Client: The site on my target, the chromosome partitioning protein ParB from Alphaproteobacteria, is largely helical and mixes glutamates with nonpolar side chains. How can a nanobody cover the greasy parts without stranding those charges?

The target sequence: MMNEVLVRLDEIYVPVKLRKTLDEAEIEKIAESVMAEEAQRPVQVRQGKGRYVLISGLNQLEAVRALGEDTIQALIVQARRT

My starting nanobody: QVQLQESGGGLVQAGGSLRLSCTTSGLTGGIYFVSWFRQAPGEEREFVGAIYVKDGRADYADSVKGRFTISRDNAKNTFYLQMNSLKTEDTAVYYCAAFARDDDSSLSYKLYWGQGTQVTVSS

Co-folded model of the target and the binder:
């Protein structure tokens, strides 16, 4: 796992286009998984200007935020157009 | 206003039983699950178990399986932790927490915490 780090939630910018991917049922399932101490997939971010920019995993981010955590596991990815 | 209130804690002999209650209010947007945690002095908070409101399924930590049962009474907005065959290592402050929304118009889930109730198991 390359570039996986703990990132503060307040350092992650959520692009407007991703907000349409919010899914209450998925957030519920993720929160259940976290509470059961199951392994979690990291969110994907890229380095932005001053903050990270979320690429994927908004439901994971929102579940972790709802549970009151300040940080999240993130994979820093290259900004490749593929 | 959101409130979670634990009750039913106290002193009990090892091998005995105790039932904790968690009464919820202000969560009109709905409760998706309720969890119980415990924390002994100088230790990290430990997951005890959870009940998932939609299907009534419950999960438990290995250390309490077969001894503890979580249940609910929707009519009273109350969740229970039945603790049987208590051991001295069960001594802790017990907390309930609800993963919920505080009203129907809210899109934000949050984990709401109670204040805790002390359980002391004597030998």
């Amino acid at each position: 796992m390359m570039n996986e780090v703990l990132v503060r939630l307040d350092e992650i910018y959520v692009p407007v286009k991703l907000r349409k991917t919010l899914d209450e049922a998925e957030i519920e399932k993720i929160a259940e998984s976290v509470m059961a101490e199951e392994a979690q997939r990291p969110v994907q971010v890229r380095q932005g200007k001053g903050r990270y920019v979320l690429i994927s995993g908004l439901n994971q981010l929102e579940a972790v935020r709802a549970l009151g955590e300040d940080t999240i596991q993130a994979l820093i990815v290259q900004a490749r157009r593929t | 206003q959101v409130q979670l209130q634990e009750s039913g804690g106290g002193l009990v002999q090892a091998g005995g039983s105790l039932r904790l209650s968690c009464t919820t209010s202000g969560l009109t947007g709905g409760i998706y699950f309720v969890s119980w945690f415990r924390q002994a002095p100088g230790e990290e908070r430990e997951f005890v178990g959870a009940i998932y409101v939609k299907d009534g399924r419950a999960d438990y930590a290995d250390s309490v399986k077969g001894r503890f049962t979580i249940s609910r009474d929707n009519a009273k907005n109350t969740f229970y932790l039945q603790m049987n065959s208590l051991k001295t290592e069960d001594t802790a402050v017990y907390y309930c927490a609800a993963f919920a929304r505080d009203d129907d118009s809210s899109l934000s889930y949050k984990l709401y915490w109670g204040q805790g109730t002390q359980v002391t198991v004597s030998s």

Consultant: We can compare each mutant with the template, meaning the best design so far. All structures and outcomes here are model predictions, not measurements. Numbering runs sequentially along each chain rather than following an antibody scheme, and every change is in the nanobody.

Client: In CDR1, F33 packs on target A31, E32 and M35; in CDR2, Y52 rests on target E32. Is F33I/Y52R expected to keep, gain or lose binding?

Consultant: Likely to lose binding. The mutant has no reliable pose, so its contacts are unknown. Both changes remove an aromatic ring, but neither can be blamed separately.

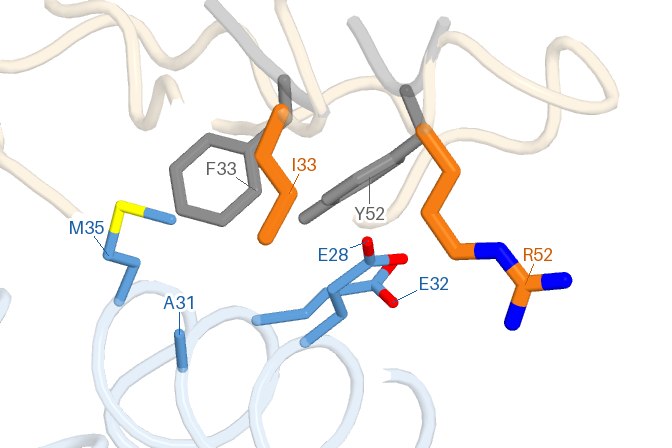
F33I/Y52R near target E28, A31, E32 and M35, with old side chains gray, new ones orange and target residues blue. Only one of the repeated predictions is pictured each time, with dashes for its possible hydrogen bonds; the discussion ignores those that don't recur across predictions.

Client: Is Y52R/D59L/S108L favourable or unfavourable? Y52 lies on target E32, while D59 in CDR2 and S108 in CDR3 have no steady partner.

Consultant: Predicted to be unfavourable, with no dependable placement. Arginine could in principle pair with that glutamate, but any benefit is hidden in this combination.

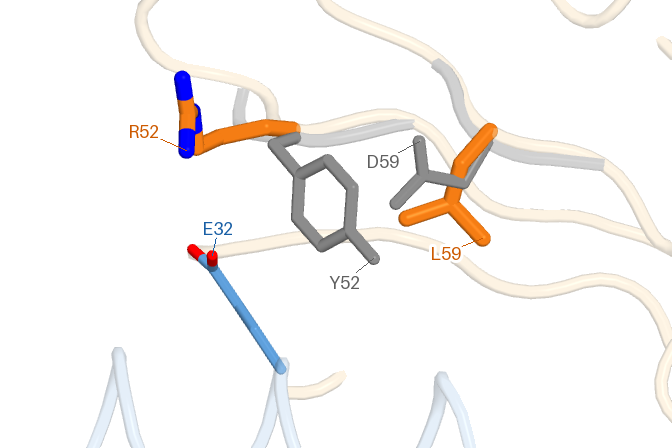
Y52R and D59L near target E32, overlaid on the template's pose.

Client: Is binding gained or reduced with D59L alone, given that the aspartate makes no lasting target contact?

Consultant: Greatly reduced in the prediction, and the pose becomes uncertain. The contacts don't explain it. Perhaps leucine is poorly suited to an exposed position, or aspartate supports the nanobody's own structure.

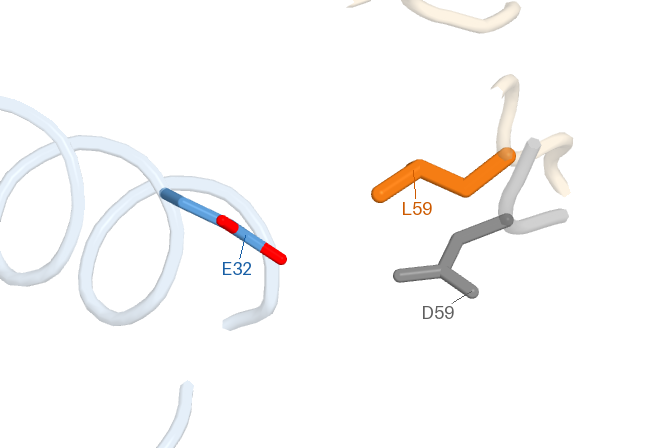
D59L, with target E32 drawn.

Client: What is expected of F33I/D59L/S108L? Of the old residues, only F33 engages the target, at A31, E32 and M35.

Consultant: Likely to lose binding, with no clear docking. D59L is harmful by itself, so this says little about its companions.

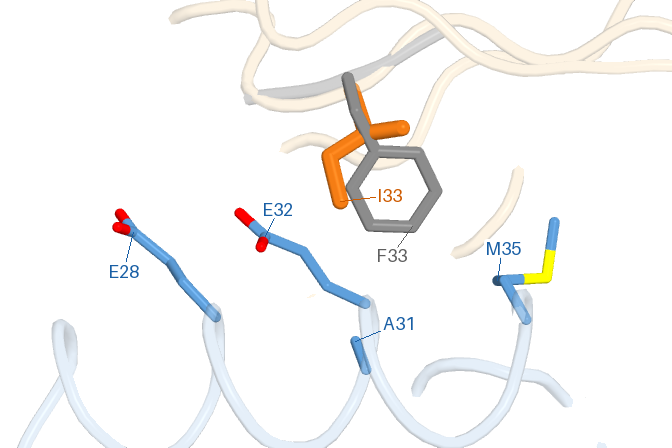
F33I near target E28, A31, E32 and M35, overlaid on the template's pose.

Client: Would F33I/Y52R/D59L be favourable? It replaces both rings on target E32, along with the unpartnered aspartate.

Consultant: Unfavourable, the model suggests. Again no pose is trustworthy, and the effect of losing the rings can't be separated from that of D59L.

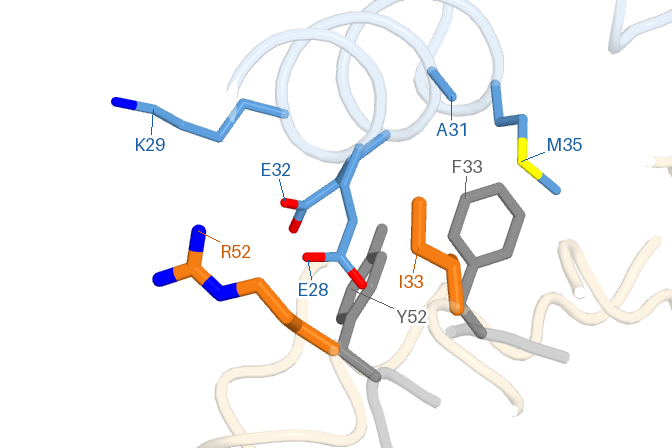
F33I and Y52R near target E28, K29, A31, E32 and M35.

Client: Y32 in CDR1, Y52 in CDR2 and Y109 in CDR3 pack on target E28, E32 and E24, respectively. Is binding gained or reduced with Y32R/Y52R/Y109F?

Consultant: Gained, as predicted, and this becomes the template. R32 keeps the packing on target E28 and adds a salt bridge. R52 packs on target E32, although nanobody R57 loses its bridge there. F109 covers target I27 as well as E24. Arginine plausibly suits these acids because its long stem packs while its tip supplies positive charge, but the three changes share the credit.

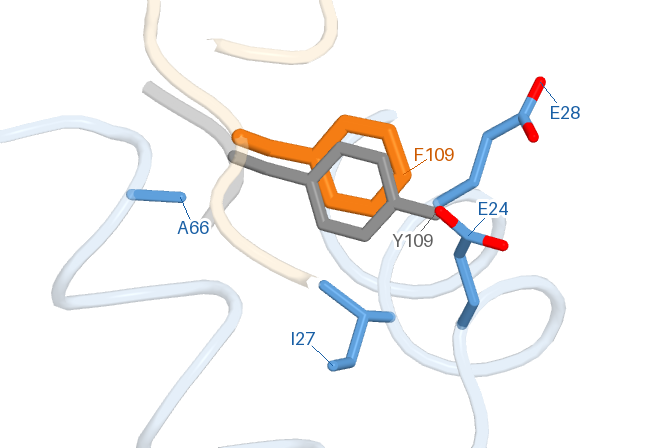
Y109F near target E24, I27, E28 and A66.

Client: On this template, should F33I/S108L keep, gain or lose binding? F33 still covers target A31, E32 and M35, and S108 is unengaged.

Consultant: Likely to lose a great deal, with no settled pose. The shorter isoleucine may fit less well in these surroundings, though the pair doesn't isolate it.

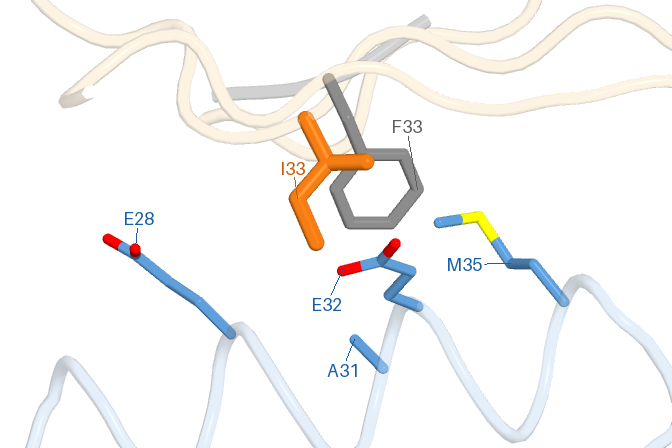
F33I near target E28, A31, E32 and M35.

Client: Is D59L favourable alongside the new arginines? D59 still has no regular contact with the target.

Consultant: Computed to be unfavourable, and the placement is unreliable. Leucine here now hurts in two backgrounds, so a residue without a partner isn't necessarily free to change.

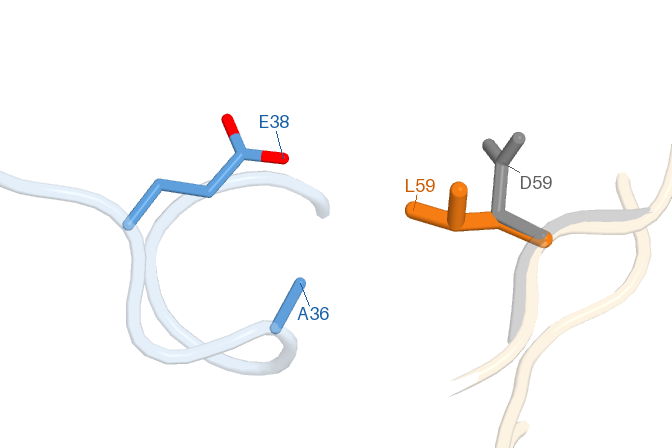
D59L with target A36 and E38, overlaid on the template's pose.

Client: D59L/F109Y replaces that unpartnered aspartate and adds a hydroxyl to the ring on target E24 and I27. Is binding gained or reduced?

Consultant: Sharply reduced, by prediction, with no credible pose. With D59L present, this is no verdict on tyrosine.

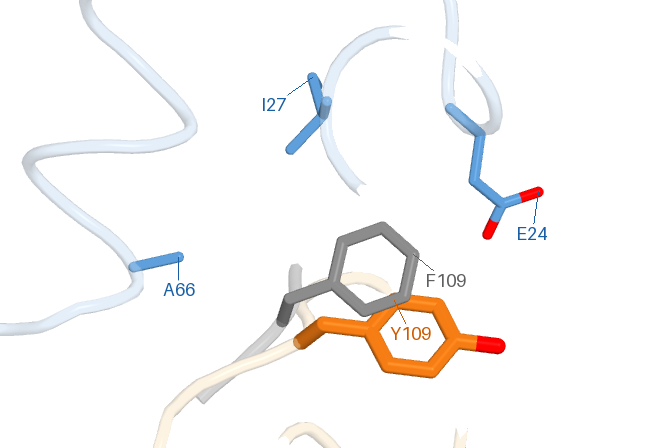
F109Y near target E24, I27 and A66, overlaid on the template's pose.

Client: F109 lies on target E24 and I27. L111, also in CDR3, packs on target M35 and L67 and makes a backbone hydrogen bond with A66. What is the forecast for F109Y/L111F?

Consultant: Likely to lose binding heavily, and the model can't place it with confidence. A rigid ring at 111 may crowd a spot that leucine fits, although both changes could contribute.

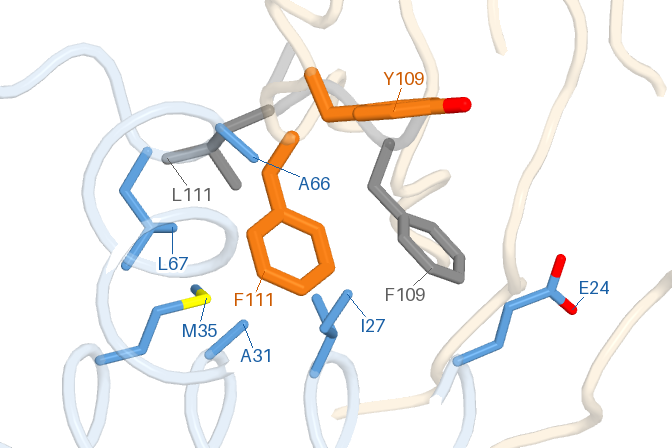
L111F and F109Y near target E24, I27, A31, M35, A66 and L67.

Client: Is F99Y/R101F/L111Y favourable or unfavourable? In CDR3, F99 packs on target A31, A66 and L67, R101 forms a salt bridge with target E24, and L111 touches target M35, A66 and L67.

Consultant: Strongly unfavourable in the model, with no firm pose. It removes the charge facing target E24 and brings hydroxyls to a nonpolar patch, where they might lack hydrogen-bond partners. Either could be costly.

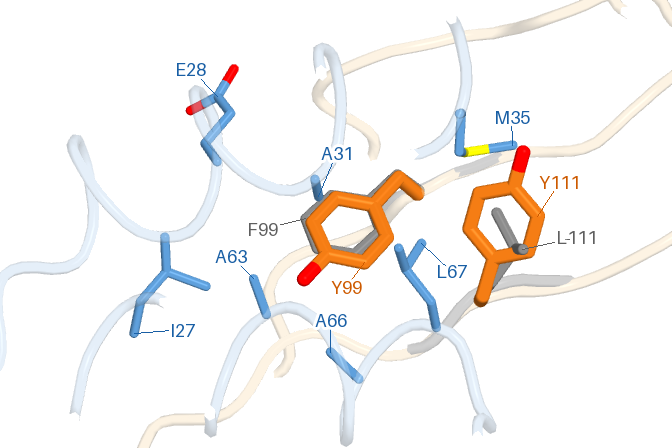
F99Y and L111Y near target I27, A31, M35, A66 and L67, overlaid on the template's pose.

Client: Is binding gained or reduced with F99V/F109G/L111W? F99 and L111 share target A66 and L67, while F109 covers target E24 and I27.

Consultant: Predicted to be much reduced, and the docking is unresolved. Valine and glycine give up packing surface, while tryptophan may be too bulky at 111. Glycine could also loosen the loop.

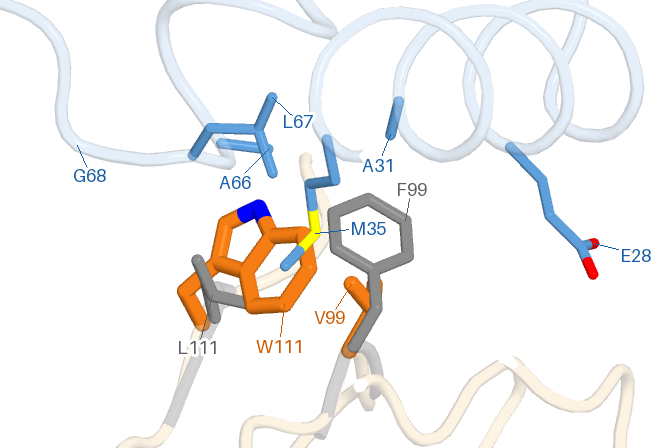
L111W and F99V near target A31, M35, A66 and L67, overlaid on the template's pose.

Client: How is F33I/A58T/R101Y expected to fare? F33 sits on target A31, E32 and M35, A58 in CDR2 has no steady contact, and R101 pairs with target E24.

Consultant: Likely to lose binding by a wide margin, without a convincing pose. Tyrosine cannot replace the salt bridge, which is one possible cause among three changes.

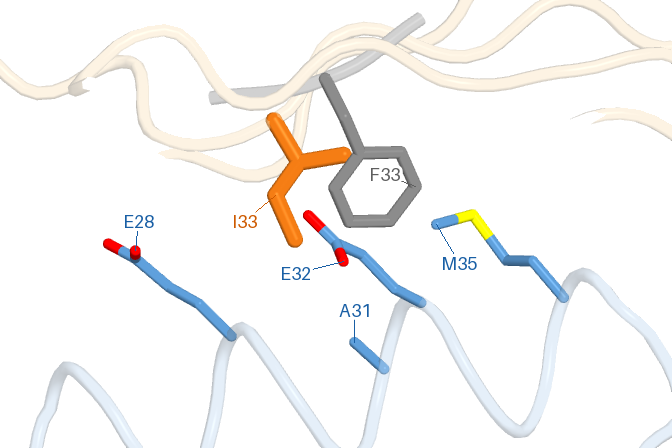
F33I near target E28, A31, E32 and M35.

Client: Is A100V favourable? This CDR3 alanine makes no consistent contact with the target.

Consultant: Very unfavourable, according to the prediction, and no pose holds up. No contact accounts for that. In this template, a branched side chain might disturb how the neighbouring F99 and R101 are presented.

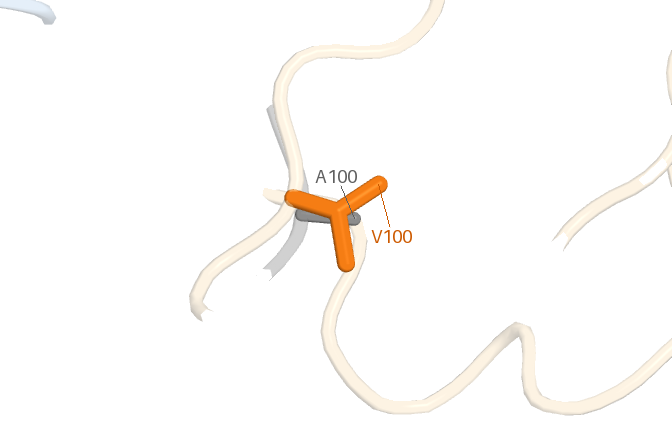
A100V, with no target residue close enough to draw.

Client: Is binding gained or reduced with F33L, replacing only the ring on target A31, E32 and M35?

Consultant: Markedly reduced in the model, with the placement in doubt. Leucine is also nonpolar, so shape, or fit with the surrounding loops, probably matters beyond greasiness.

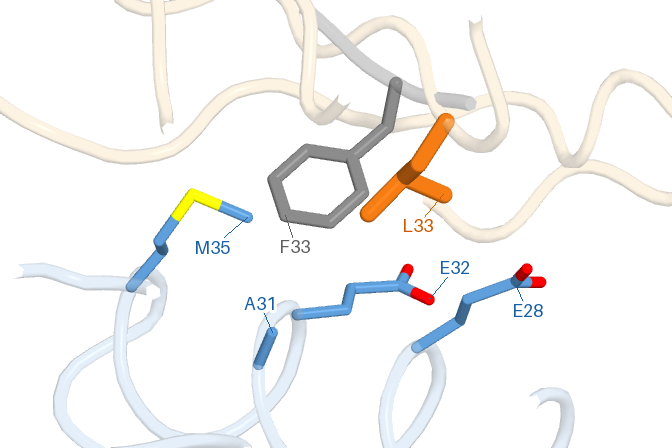
F33L near target E28, A31, E32 and M35.

Client: Neither G29 in CDR1 nor S108 in CDR3 has a steady target partner. Should G29S/S108L keep, gain or lose binding?

Consultant: Likely to gain binding, so both changes enter the template. L108 packs on target L22, while S29 stays unengaged and framework F47 loses contact with target E37. The leucine pairing may help, or serine may steady CDR1. Earlier mutants with S108L fared worse, but carried other changes.

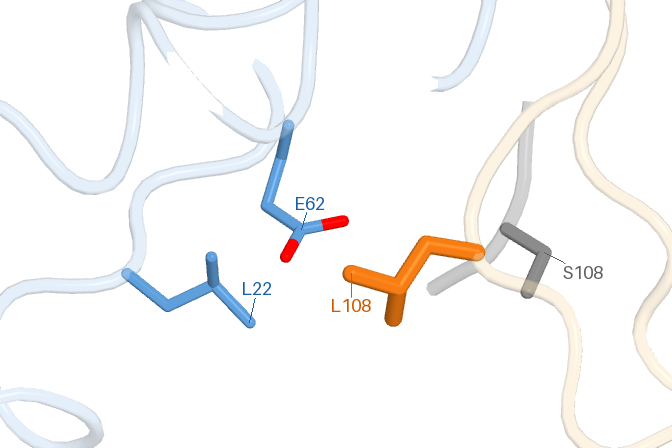
S108L near target L22 and E62.

Client: Is D55S favourable or unfavourable? This CDR2 aspartate has no stable contact with the target.

Consultant: Predicted to be unfavourable, so D55 stays. S55 finds no partner either, although nanobody R52 gains a salt bridge with target E32. The contacts don't explain the decline; aspartate may help shape the loop.

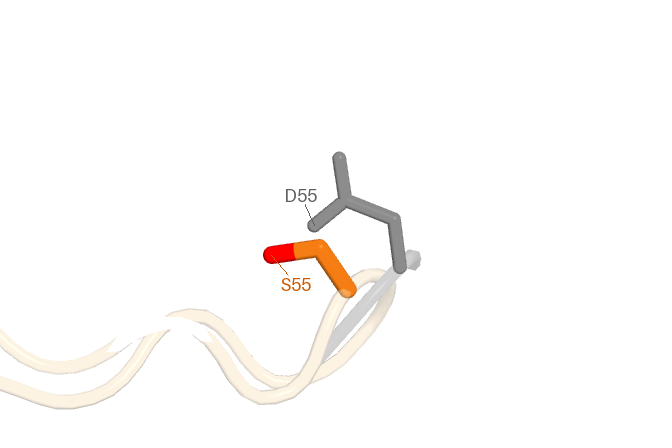
D55S, with no target residue close enough to draw.

Client: Is binding gained or reduced with A100V/D102L/F109Y? In CDR3, A100 and D102 lack steady contacts, while F109 now packs on target E24, I27 and E28.

Consultant: Gained, in the prediction, and all three are carried forward. Y109 packs on target I27, E28 and A66 and hydrogen-bonds to E28, while V100 and L102 remain unengaged. Nanobody F47 regains target E37, R52 bridges to target E32, and L107 replaces L108 on target L22. L111 loses its backbone bond to target A66.

This suggests that CDR3 settles differently, and shedding an acid may also help against an acidic surface. No single change earns the credit, but A100V, harmful alone earlier, is tolerated in this company.

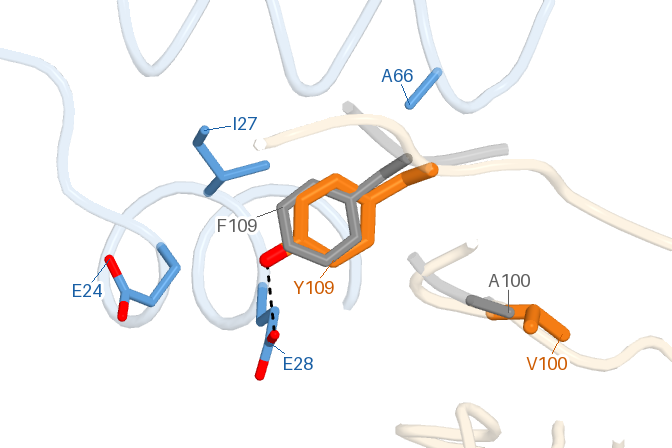
F109Y and A100V near target E24, I27, E28 and A66.

Client: What is expected of F33I alone on this template, where F33 packs on target A31, E32 and M35?

Consultant: Likely to gain binding, and it is kept. I33 holds target E32 and M35 but lets go of A31. Nanobody F99 extends to target I27, L107 reaches target D23, and L111 recovers its backbone bond to target A66 while leaving M35. The smaller residue may let the altered CDR3 seat better. That dependence on context would fit the earlier losses with F33I, although none of those isolated it.

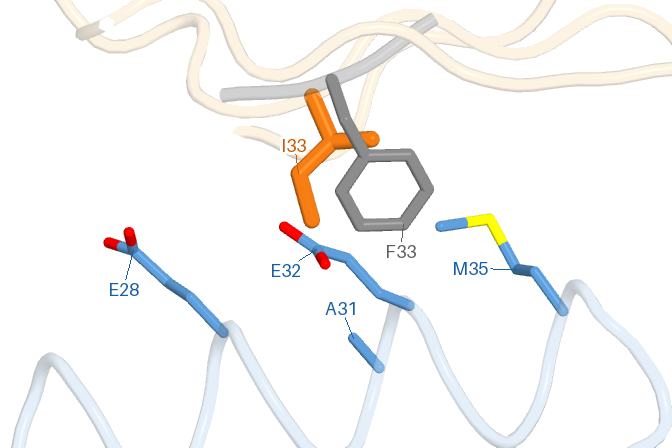
F33I near target E28, A31, E32 and M35.

Client: Which design is best overall?

Consultant: That last mutant, which is predicted to bind far better than the start and has a confidently modelled interface. It carries G29S/Y32R/F33I/Y52R/A100V/D102L/S108L, with position 109 back at tyrosine.

Its sequence: QVQLQESGGGLVQAGGSLRLSCTTSGLTSGIRIVSWFRQAPGEEREFVGAIRVKDGRADYADSVKGRFTISRDNAKNTFYLQMNSLKTEDTAVYYCAAFVRLDDSSLLYKLYWGQGTQVTVSS

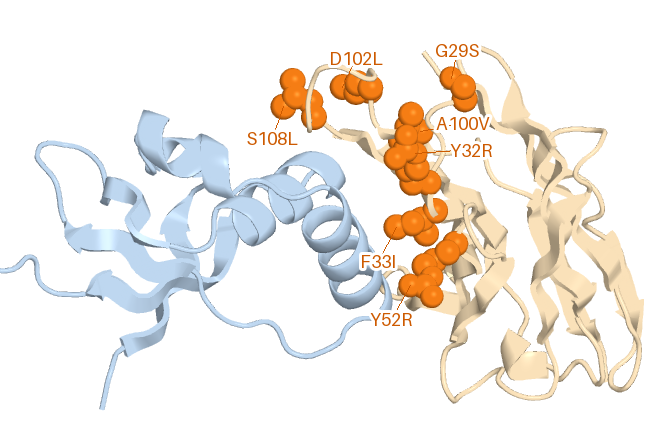
The whole final complex, with the target pale blue, the nanobody pale orange and side chains that differ from the start as orange spheres.

Client: So what does this target want from a binder?

Consultant: The predictions favor nonpolar packing bordered by positive charge. Nanobody F99 covers target I27, A31, A66 and L67, and L111 adds packing on L67 and a backbone bond to A66. I33 and framework F37 and F47 gather around target M35, while L107 covers target L22.

For the acids, they favor arginines: R32 pairs with target E24 and E28, R52 with target E32, and R101 with target E24. Position 109 suits an aromatic ring on target I27, with tyrosine also able to hydrogen-bond to target E28.

They argue against larger rings at 111 and against replacing F99 or R101, though those changes appear only in combinations. The evidence against F33L, D55S and D59L is more direct, even though D59 ends up near the like charge of target E38. Finally, avoid judging positions 33 and 100 in isolation, because the side chains favored there appear to depend on the surrounding loops.